The target is the host attachment protein from Hyphomonadaceae.

Target sequence: MHLPTGAFVLVCDGAKALLLENKGDADLLDLRIVETLTDDNPPNRDQSSDRAGRFKTPSGAHAATEQTDWHDLAEKRFLSTVAEMALKEIGKSVPANLVVAADPRSLGKLRPMLTDSGSVSIVAELNRDLAHHTLPKIEEAISDA

Starting binder sequence: PPLSLESAEARGRKRAWSDKEARVNELILSAGLDLPAIFAAQDAAEGAFLAYQDYMLRVKEQERRQ

Computed backbone of the complex, before any changes:
Amino acid sequence: MHLPTGAFVLVCDGAKALLLENKGDADLLDLRIVETLTDDNPPNRDQSSDRAGRFKTPSGAHAATEQTDWHDLAEKRFLSTVAEMALKEIGKSVPANLVVAADPRSLGKLRPMLTDSGSVSIVAELNRDLAHHTLPKIEEAISDA
Amino acid sequence: PPLSLESAEARGRKRAWSDKEARVNELILSAGLDLPAIFAAQDAAEGAFLAYQDYMLRVKEQERRQ
């Protein structure tokens, strides 16, 4: 796709986000990082491993339910932070063009978070997790879209 | 002396740009996202690109005059 100068690209998954701005033109993308986020504080098993091991009997149903709820809450919280960061950086006074590239689950959560304010126009969505790619690979994926 | 895309200067500037771009990609792929370091690396890559672009433009201007 052809992306004008100054358009933004948000690349993320449930643990990492890159906000990029096209400093090139519509024919030759030149994406530059404007902001980054990561979910960088995984649970510290040392904090509770000794006590948890002493009281931990195999009750898979309860442990599985708690772990699933924590994962969903952490993912939603991270994506909410990603949306807040993107809106703060992009939508200061003028609606901006935004491309979002994320896995389908993250996209579904991000879309309402980004569009509720009216600060940005999502001009394209790519159902691809590009958060662990180099800039040239991200540029190629956007150009080919 | 005639300018060329195959000159030692052209190769040196292209290598410098390639090295600076590689640094940006190393930082964004690392486990810790050090934003000040990423910004500094991007600035260095832009500087190297502009130096290479200037050389390329001088080559094109030389060719147009011939």

Every structure and outcome here is a computed prediction, untested by experiment.

The starting minibinder is our first reference, the design to beat. Its F39 rests on target V34, while its D43 has no steady contact. Is F39Y/D43Q likely to harm binding?

Prediction: No, it is likely neutral, and the reference stays. Y39 still touches target V34 and adds a hydrogen bond to its backbone, while Q43 finds no partner. The new bond may simply replace one to water.

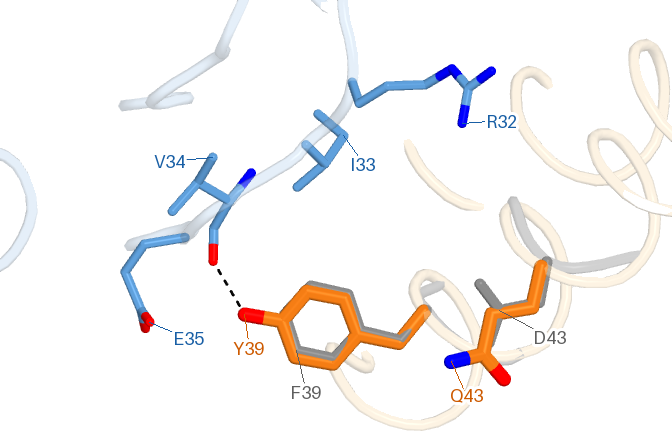
F39Y/D43Q near target R32 to E35, with old side chains gray, new ones orange and target residues blue. Dashes in these pictures mark polar contacts in a single prediction; some don't hold up in repeat predictions, and the text doesn't count them.

Binder L35 lies against target E35 and T36. Binder Q42 touches target R32 and I33, hydrogen bonding to the latter's backbone. Is L35K/Q42R bad news for predicted binding?

Prediction: Yes, very bad news. No reliable pose emerges. Arginine may forfeit the backbone bond and repel target R32, though either replacement could be responsible.

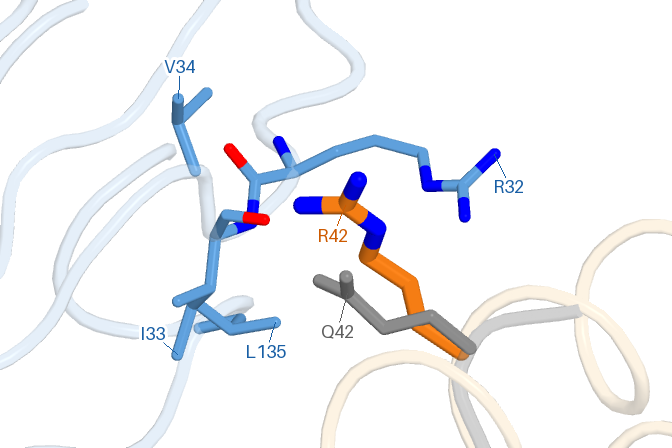
Q42R overlaid on the reference pose, near target R32, I33, V34 and L135.

On the binder's first helix, E21 has no steady partner and L29 touches target H132 and H133. Which way does predicted binding move with E21R/L29Y?

Prediction: Sharply upward, and this becomes the reference. R21 forms salt bridges with target D30 and E139 and touches L135. Y29 keeps both histidine contacts, reaches target T134 and bonds to the H133 backbone. The pose shifts, bringing binder W17 and V24 into contact. Swapping an acid for a base between target acids plausibly helps, but this step does not isolate it.

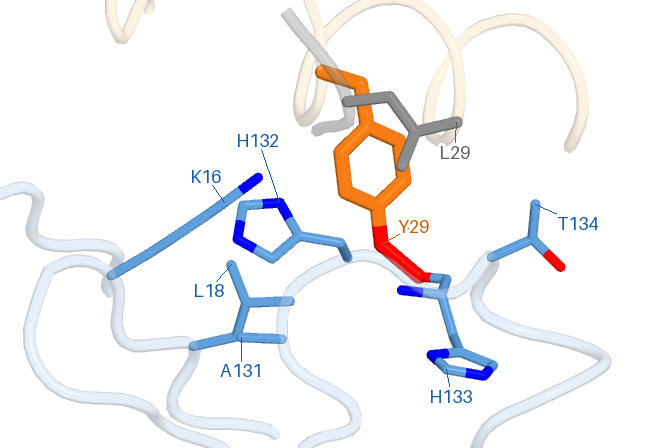
L29Y beside target H132, H133 and T134.

Binder W17 now rests on target L28 and D30, and binder Q42 still bonds to the backbone of target I33. Would you expect W17Y/Q42W to loosen the binder's hold?

Prediction: Yes, greatly. The binder can no longer be placed with confidence. Tryptophan may be too bulky for the space where glutamine meets the target strand.

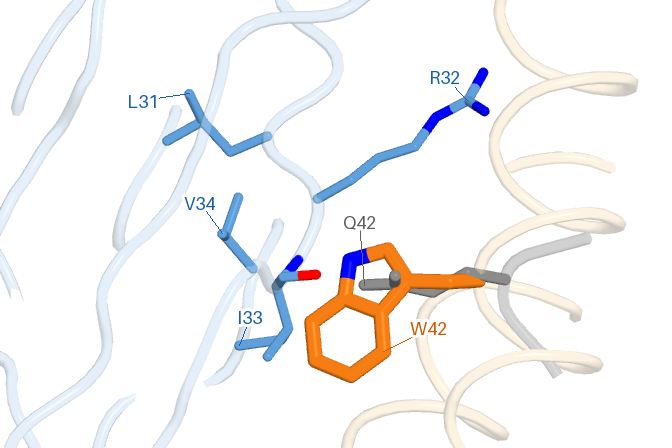
Q42W overlaid on the reference pose, near target L31 to V34.

On the binder's second helix, L35 touches target E35 and Y52 touches target L28. How does L35N/Y52M compare with the reference in predicted affinity?

Prediction: It falls far short. N35 hydrogen bonds to target E35 and T36, but binder positions 52 and 53 both lose touch with target L28. The new polar bonds apparently cannot repay the lost hydrophobic contact.

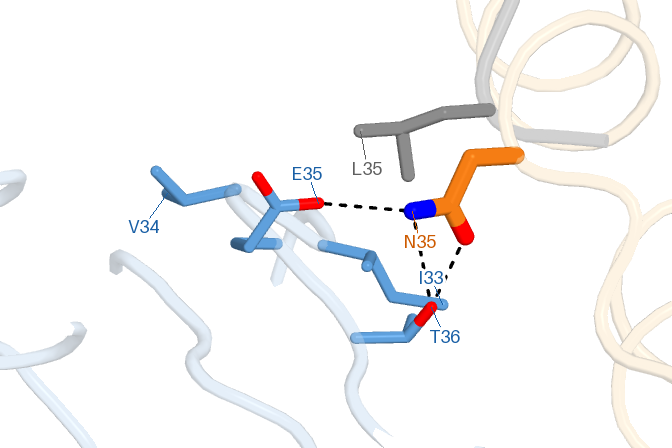
L35N beside target I33 to T36.

Binder L35 and F39 touch target E35 and V34 respectively, and binder E46 forms a salt bridge with target R32. Is L35F/F39A/E46D likely to harm binding?

Prediction: Yes, likely very harmful. F35 keeps its partner, but A39 only grazes target R32. D46 retains the bridge, and binder D43 gains one, yet D46 sits close to target D30. Repulsion between these acids and the uncovering of target V34 may both contribute.

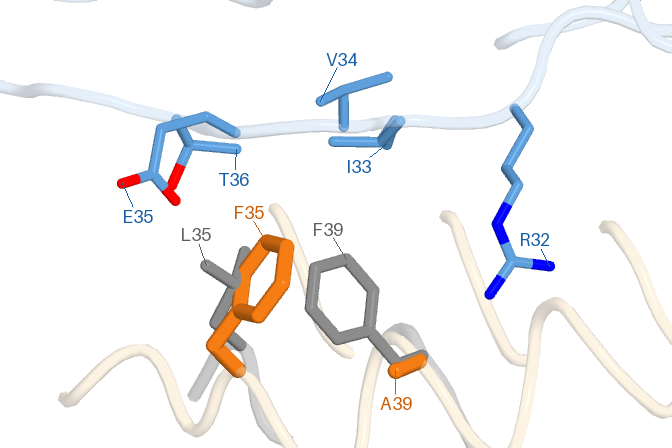
L35F/F39A along target R32 to T36.

Binder S18 makes no lasting contact, while binder M56 leans on target L28. Is S18Y/M56R bad news for predicted binding?

Prediction: Neither good nor bad, so the reference stays. Y18 reaches target P136, and R56 keeps target L28 while bonding to the backbone of target D27. Binder R21 slips off target L135, perhaps offsetting those gains.

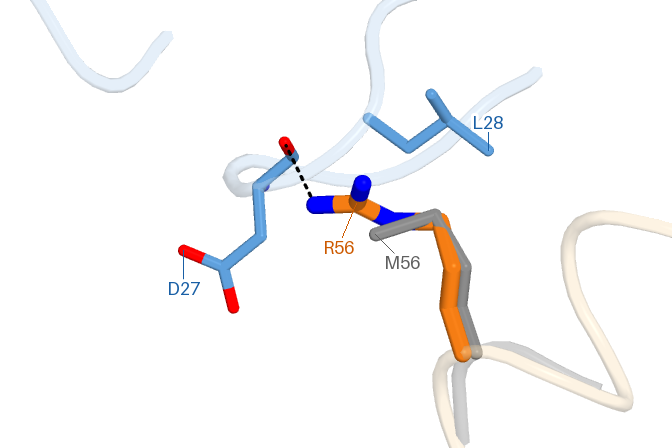
M56R beside target D27 and L28.

Binder N25 touches target T134 and hydrogen bonds to the L135 backbone, while binder F49 covers target G24, L28 and D30. Which way does predicted binding move with N25P/F49Y?

Prediction: Steeply downward. Y49 adds bonds to the backbone of target D25 and L28, but P25 loses asparagine's bond, and binder I28 loses its own to target K16. Proline has no backbone NH and may also distort the first helix.

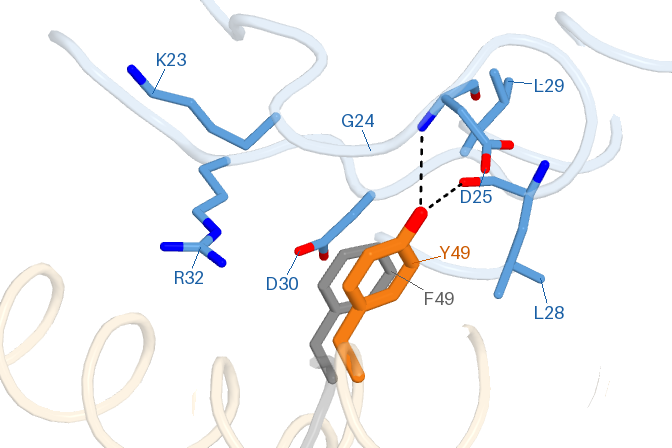
F49Y among target G24, D25, L28 and D30.

Binder I28 nestles against target I33 and L135, its backbone bonded to target K16. Binder Y29 lies along target H132 to T134, and binder L35 meets target E35. Would you expect I28V/Y29R/L35F to loosen the hold?

Prediction: Yes, severely, leaving no dependable pose. Valine may underfill the hydrophobic patch, and arginine may sit poorly near target K16, but these effects cannot be separated.

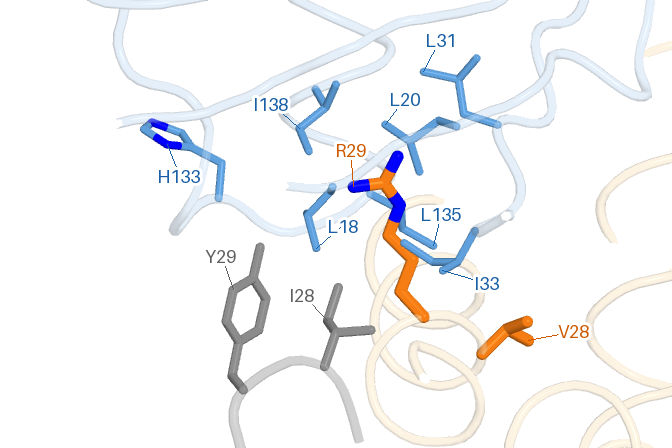
I28V/Y29R overlaid on the reference pose, near target L18, I33, H133 and L135.

Binder R11 has no steady contact, Y29 bonds to the backbone of target H133, and M56 touches target L28. How does R11K/Y29L/M56H compare with the reference in predicted affinity?

Prediction: It outperforms the reference and takes its place. K11 remains unengaged, the restored L29 touches target H132 and H133, and H56 spans target D27 and L28. Binder R21 gains a bond to the backbone of target L31. No single replacement earns the credit, but tyrosine at 29 looks dispensable, which suggests R21 drove the earlier gain.

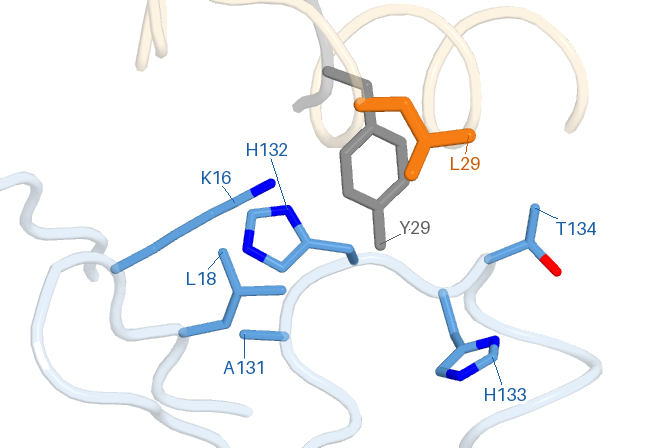
Y29L beside target H132, H133 and T134.

Binder I28 and Q42 both press on target I33, with Q42 also bonding to its backbone. Is I28F/Q42F likely to harm binding?

Prediction: Yes, likely very harmful. The binder finds no convincing placement. The rings may crowd the target strand, and phenylalanine's side chain cannot make glutamine's hydrogen bond.

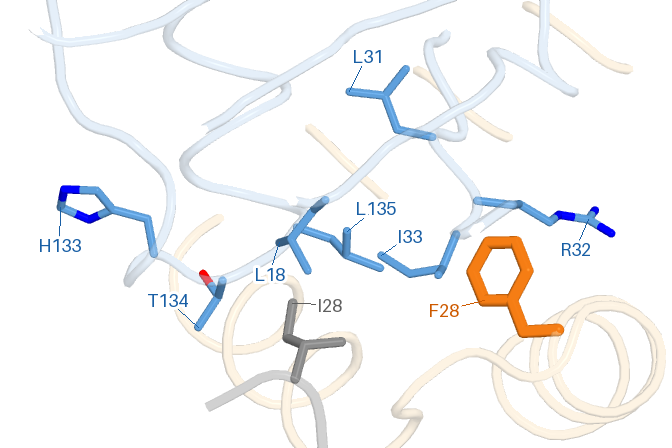
I28F overlaid on the reference pose, near target L18, I33 and L135.

Binder N25 bonds to the backbone of target L135, and binder F39 covers target V34. Is N25I/F39Y bad news for predicted binding?

Prediction: Yes, very bad news, and the pose becomes uncertain. Since F39Y is tolerated in the first step, suspicion falls on N25I, which, like proline, removes the side-chain amide.

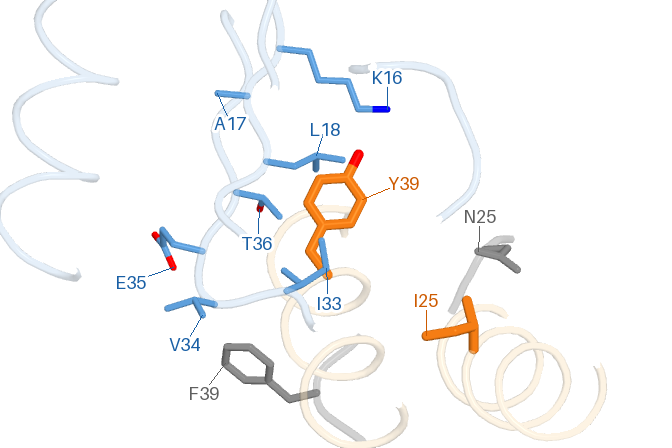
N25I/F39Y overlaid on the reference pose, near target K16 to L18 and I33 to T36.

Binder I28 touches target I33 and L135, binder L29 meets target H132 and H133, and binder F49 covers target G24, L28 and D30. Which way does predicted binding move with I28T/L29G/F49G?

Prediction: Downward. T28 keeps target I33 but loses L135, G29 only brushes target K16, and G49 has no steady partner. Smaller side chains bury less surface, and glycines probably destabilize the helices too.

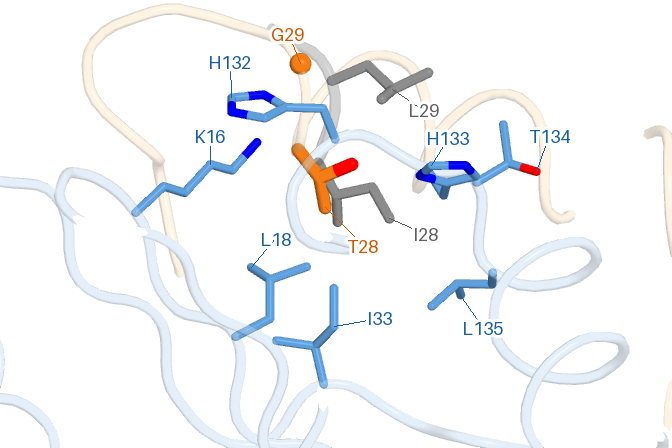
I28T/L29G near target K16, I33 and H132 to L135.

Binder F39 sits on target V34, and binder Y52 on target L28. Would you expect F39L/Y52W to loosen the hold?

Prediction: No, the hold is about the same, and the reference stays. L39 just skims target I33, while W52 keeps target L28. The ring at 39 seems optional, and either aromatic appears to serve at 52.

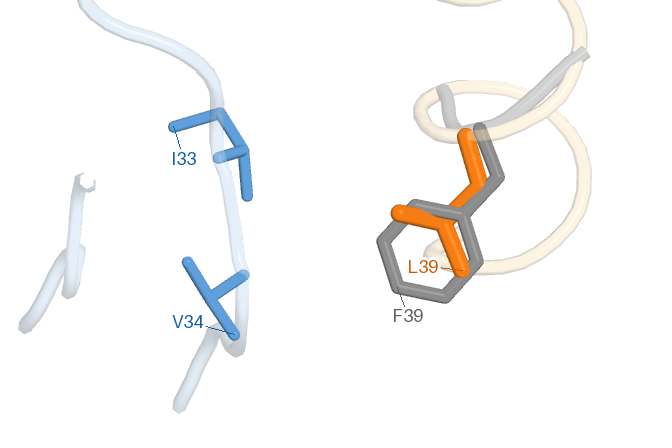
F39L beside target I33 and V34.

Binder R21 bridges target D30 and E139, touches L135 and bonds to the L31 backbone, while binder F39 rests on target V34. How does R21H/F39L compare with the reference in predicted affinity?

Prediction: It falls short. H21 touches target L135 and P136 but makes none of arginine's polar links, and L39 again skims target I33. With F39L tolerated in the previous step, the shorter, mostly uncharged histidine is the likelier cause.

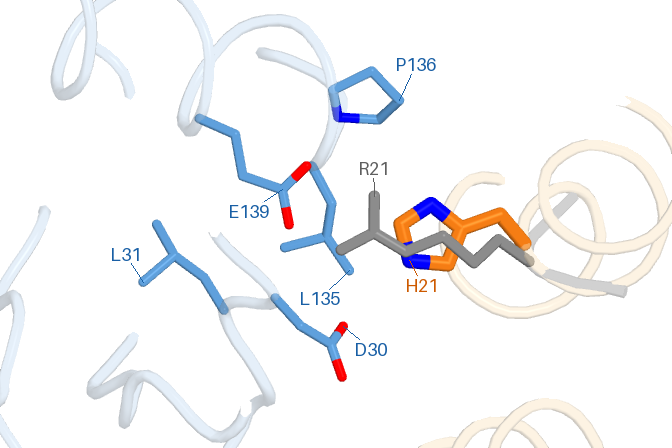
R21H among target D30, L31, L135, P136 and E139.

Binder W17 lies against target D30, and binder V24 against target L135. Is W17Y/V24Y likely to harm binding?

Prediction: Yes, likely very harmful. Y17 hydrogen bonds to target D30, and Y24 to the backbone of target L31 and I33. Meanwhile binder R21 loses its links to target D30 and L31, so the tyrosines seem to displace a more valuable partner.

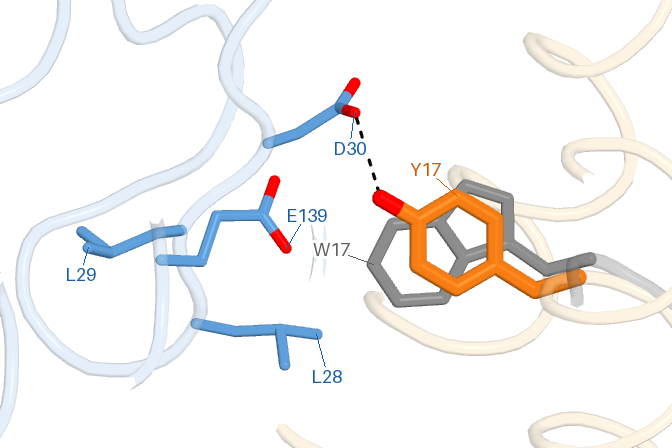
W17Y near target L28, D30 and E139.

Binder I28 contacts target I33 and L135, and binder L29 contacts target H132 and H133. Is I28V/L29E bad news for predicted binding?

Prediction: Yes, it is bad news. V28 keeps target I33 but trades L135 for L18, and E29 leaves the histidines, scarcely reaching target T134. Thinner hydrophobic cover on this stretch is a plausible reason.

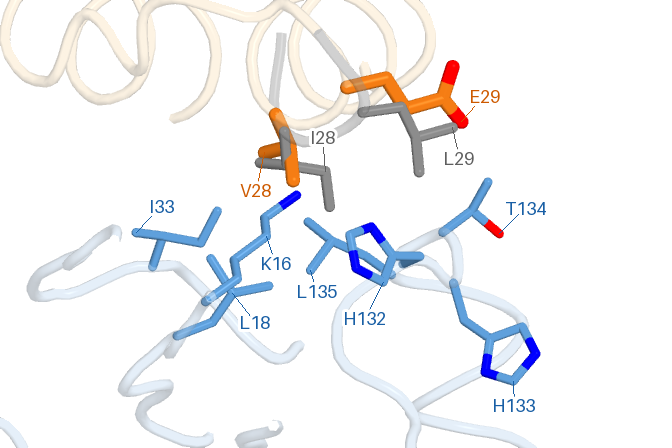
I28V/L29E near target L18, I33 and H132 to L135.

Binder Q53 hydrogen bonds to target D25 and touches target L28, while binder H56 rests on target D27 and L28. Which way does predicted binding move with Q53I/H56W?

Prediction: Far downward, with no trustworthy pose to inspect. This acidic target loop may prefer polar neighbors, and isoleucine cannot supply glutamine's hydrogen bond.

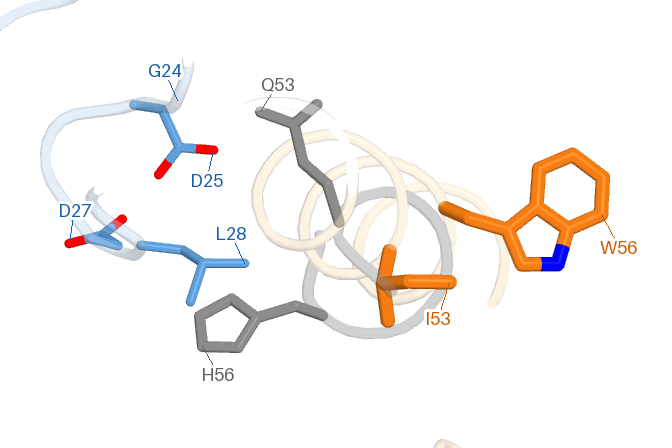
Q53I/H56W overlaid on the reference pose, near target G24, D25, D27 and L28.

Binder I38 touches target I33, and binder E46 pairs with target R32. Would you expect I38L/E46K to loosen the hold?

Prediction: Yes, greatly. L38 preserves its contact, but K46 hardly reaches target R32 and the salt bridge is gone. Placing a positive charge opposite arginine is the likelier problem.

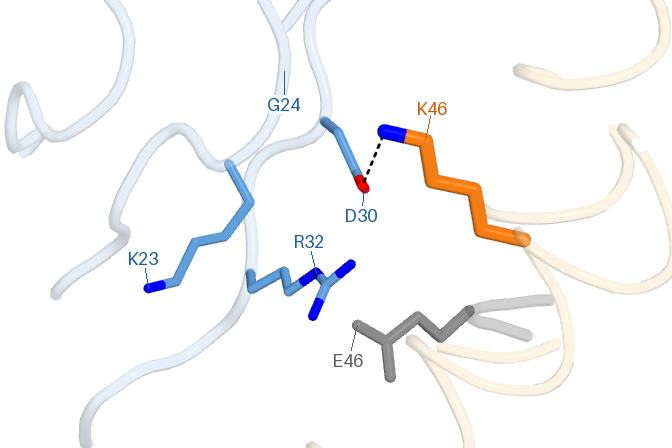
E46K near target K23, G24, D30 and R32.

The best design overall carries R11K/E21R/M56H. It is predicted to bind far better than the start, with a confidently modelled interface.

Final sequence: PPLSLESAEAKGRKRAWSDKRARVNELILSAGLDLPAIFAAQDAAEGAFLAYQDYHLRVKEQERRQ

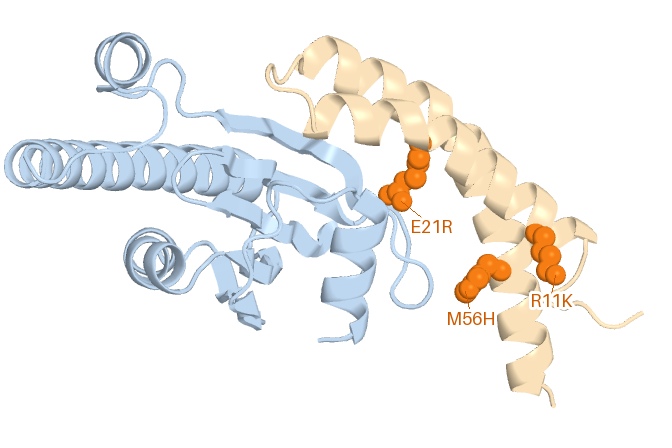
The final complex, with the target pale blue, the binder pale orange and side chains that differ from the start as orange spheres.

What does this target want from a binder? The predictions favor complementary charges: arginine at binder position 21, between target D30 and E139, and glutamate at binder position 46, facing target R32. They also favor the amides of binder N25 and Q42, which bond to the backbone of target L135 and I33 respectively. Every variant that replaces either amide fares far worse, though always alongside another replacement.

Around these polar anchors, the favored designs keep well-fitted hydrophobic side chains: binder V24, I28 and I38 on the patch formed by target I33 and L135, binder L29 against target H132 and H133, and binder L35 on target E35. Target L28 is covered by binder F49 and an aromatic at 52, with the binder's polar Q53 and H56 beside the acidic loop. Binder position 39 seems more forgiving, accepting tyrosine or leucine.

The predictions argue against facing like charges, putting proline or glycine in the contacting helices, shrinking binder I28, and adding bulky rings at binder positions 24, 28 or 42. Extra hydrogen bonds do not guarantee better predicted binding, especially when they cost an existing salt bridge or hydrophobic contact.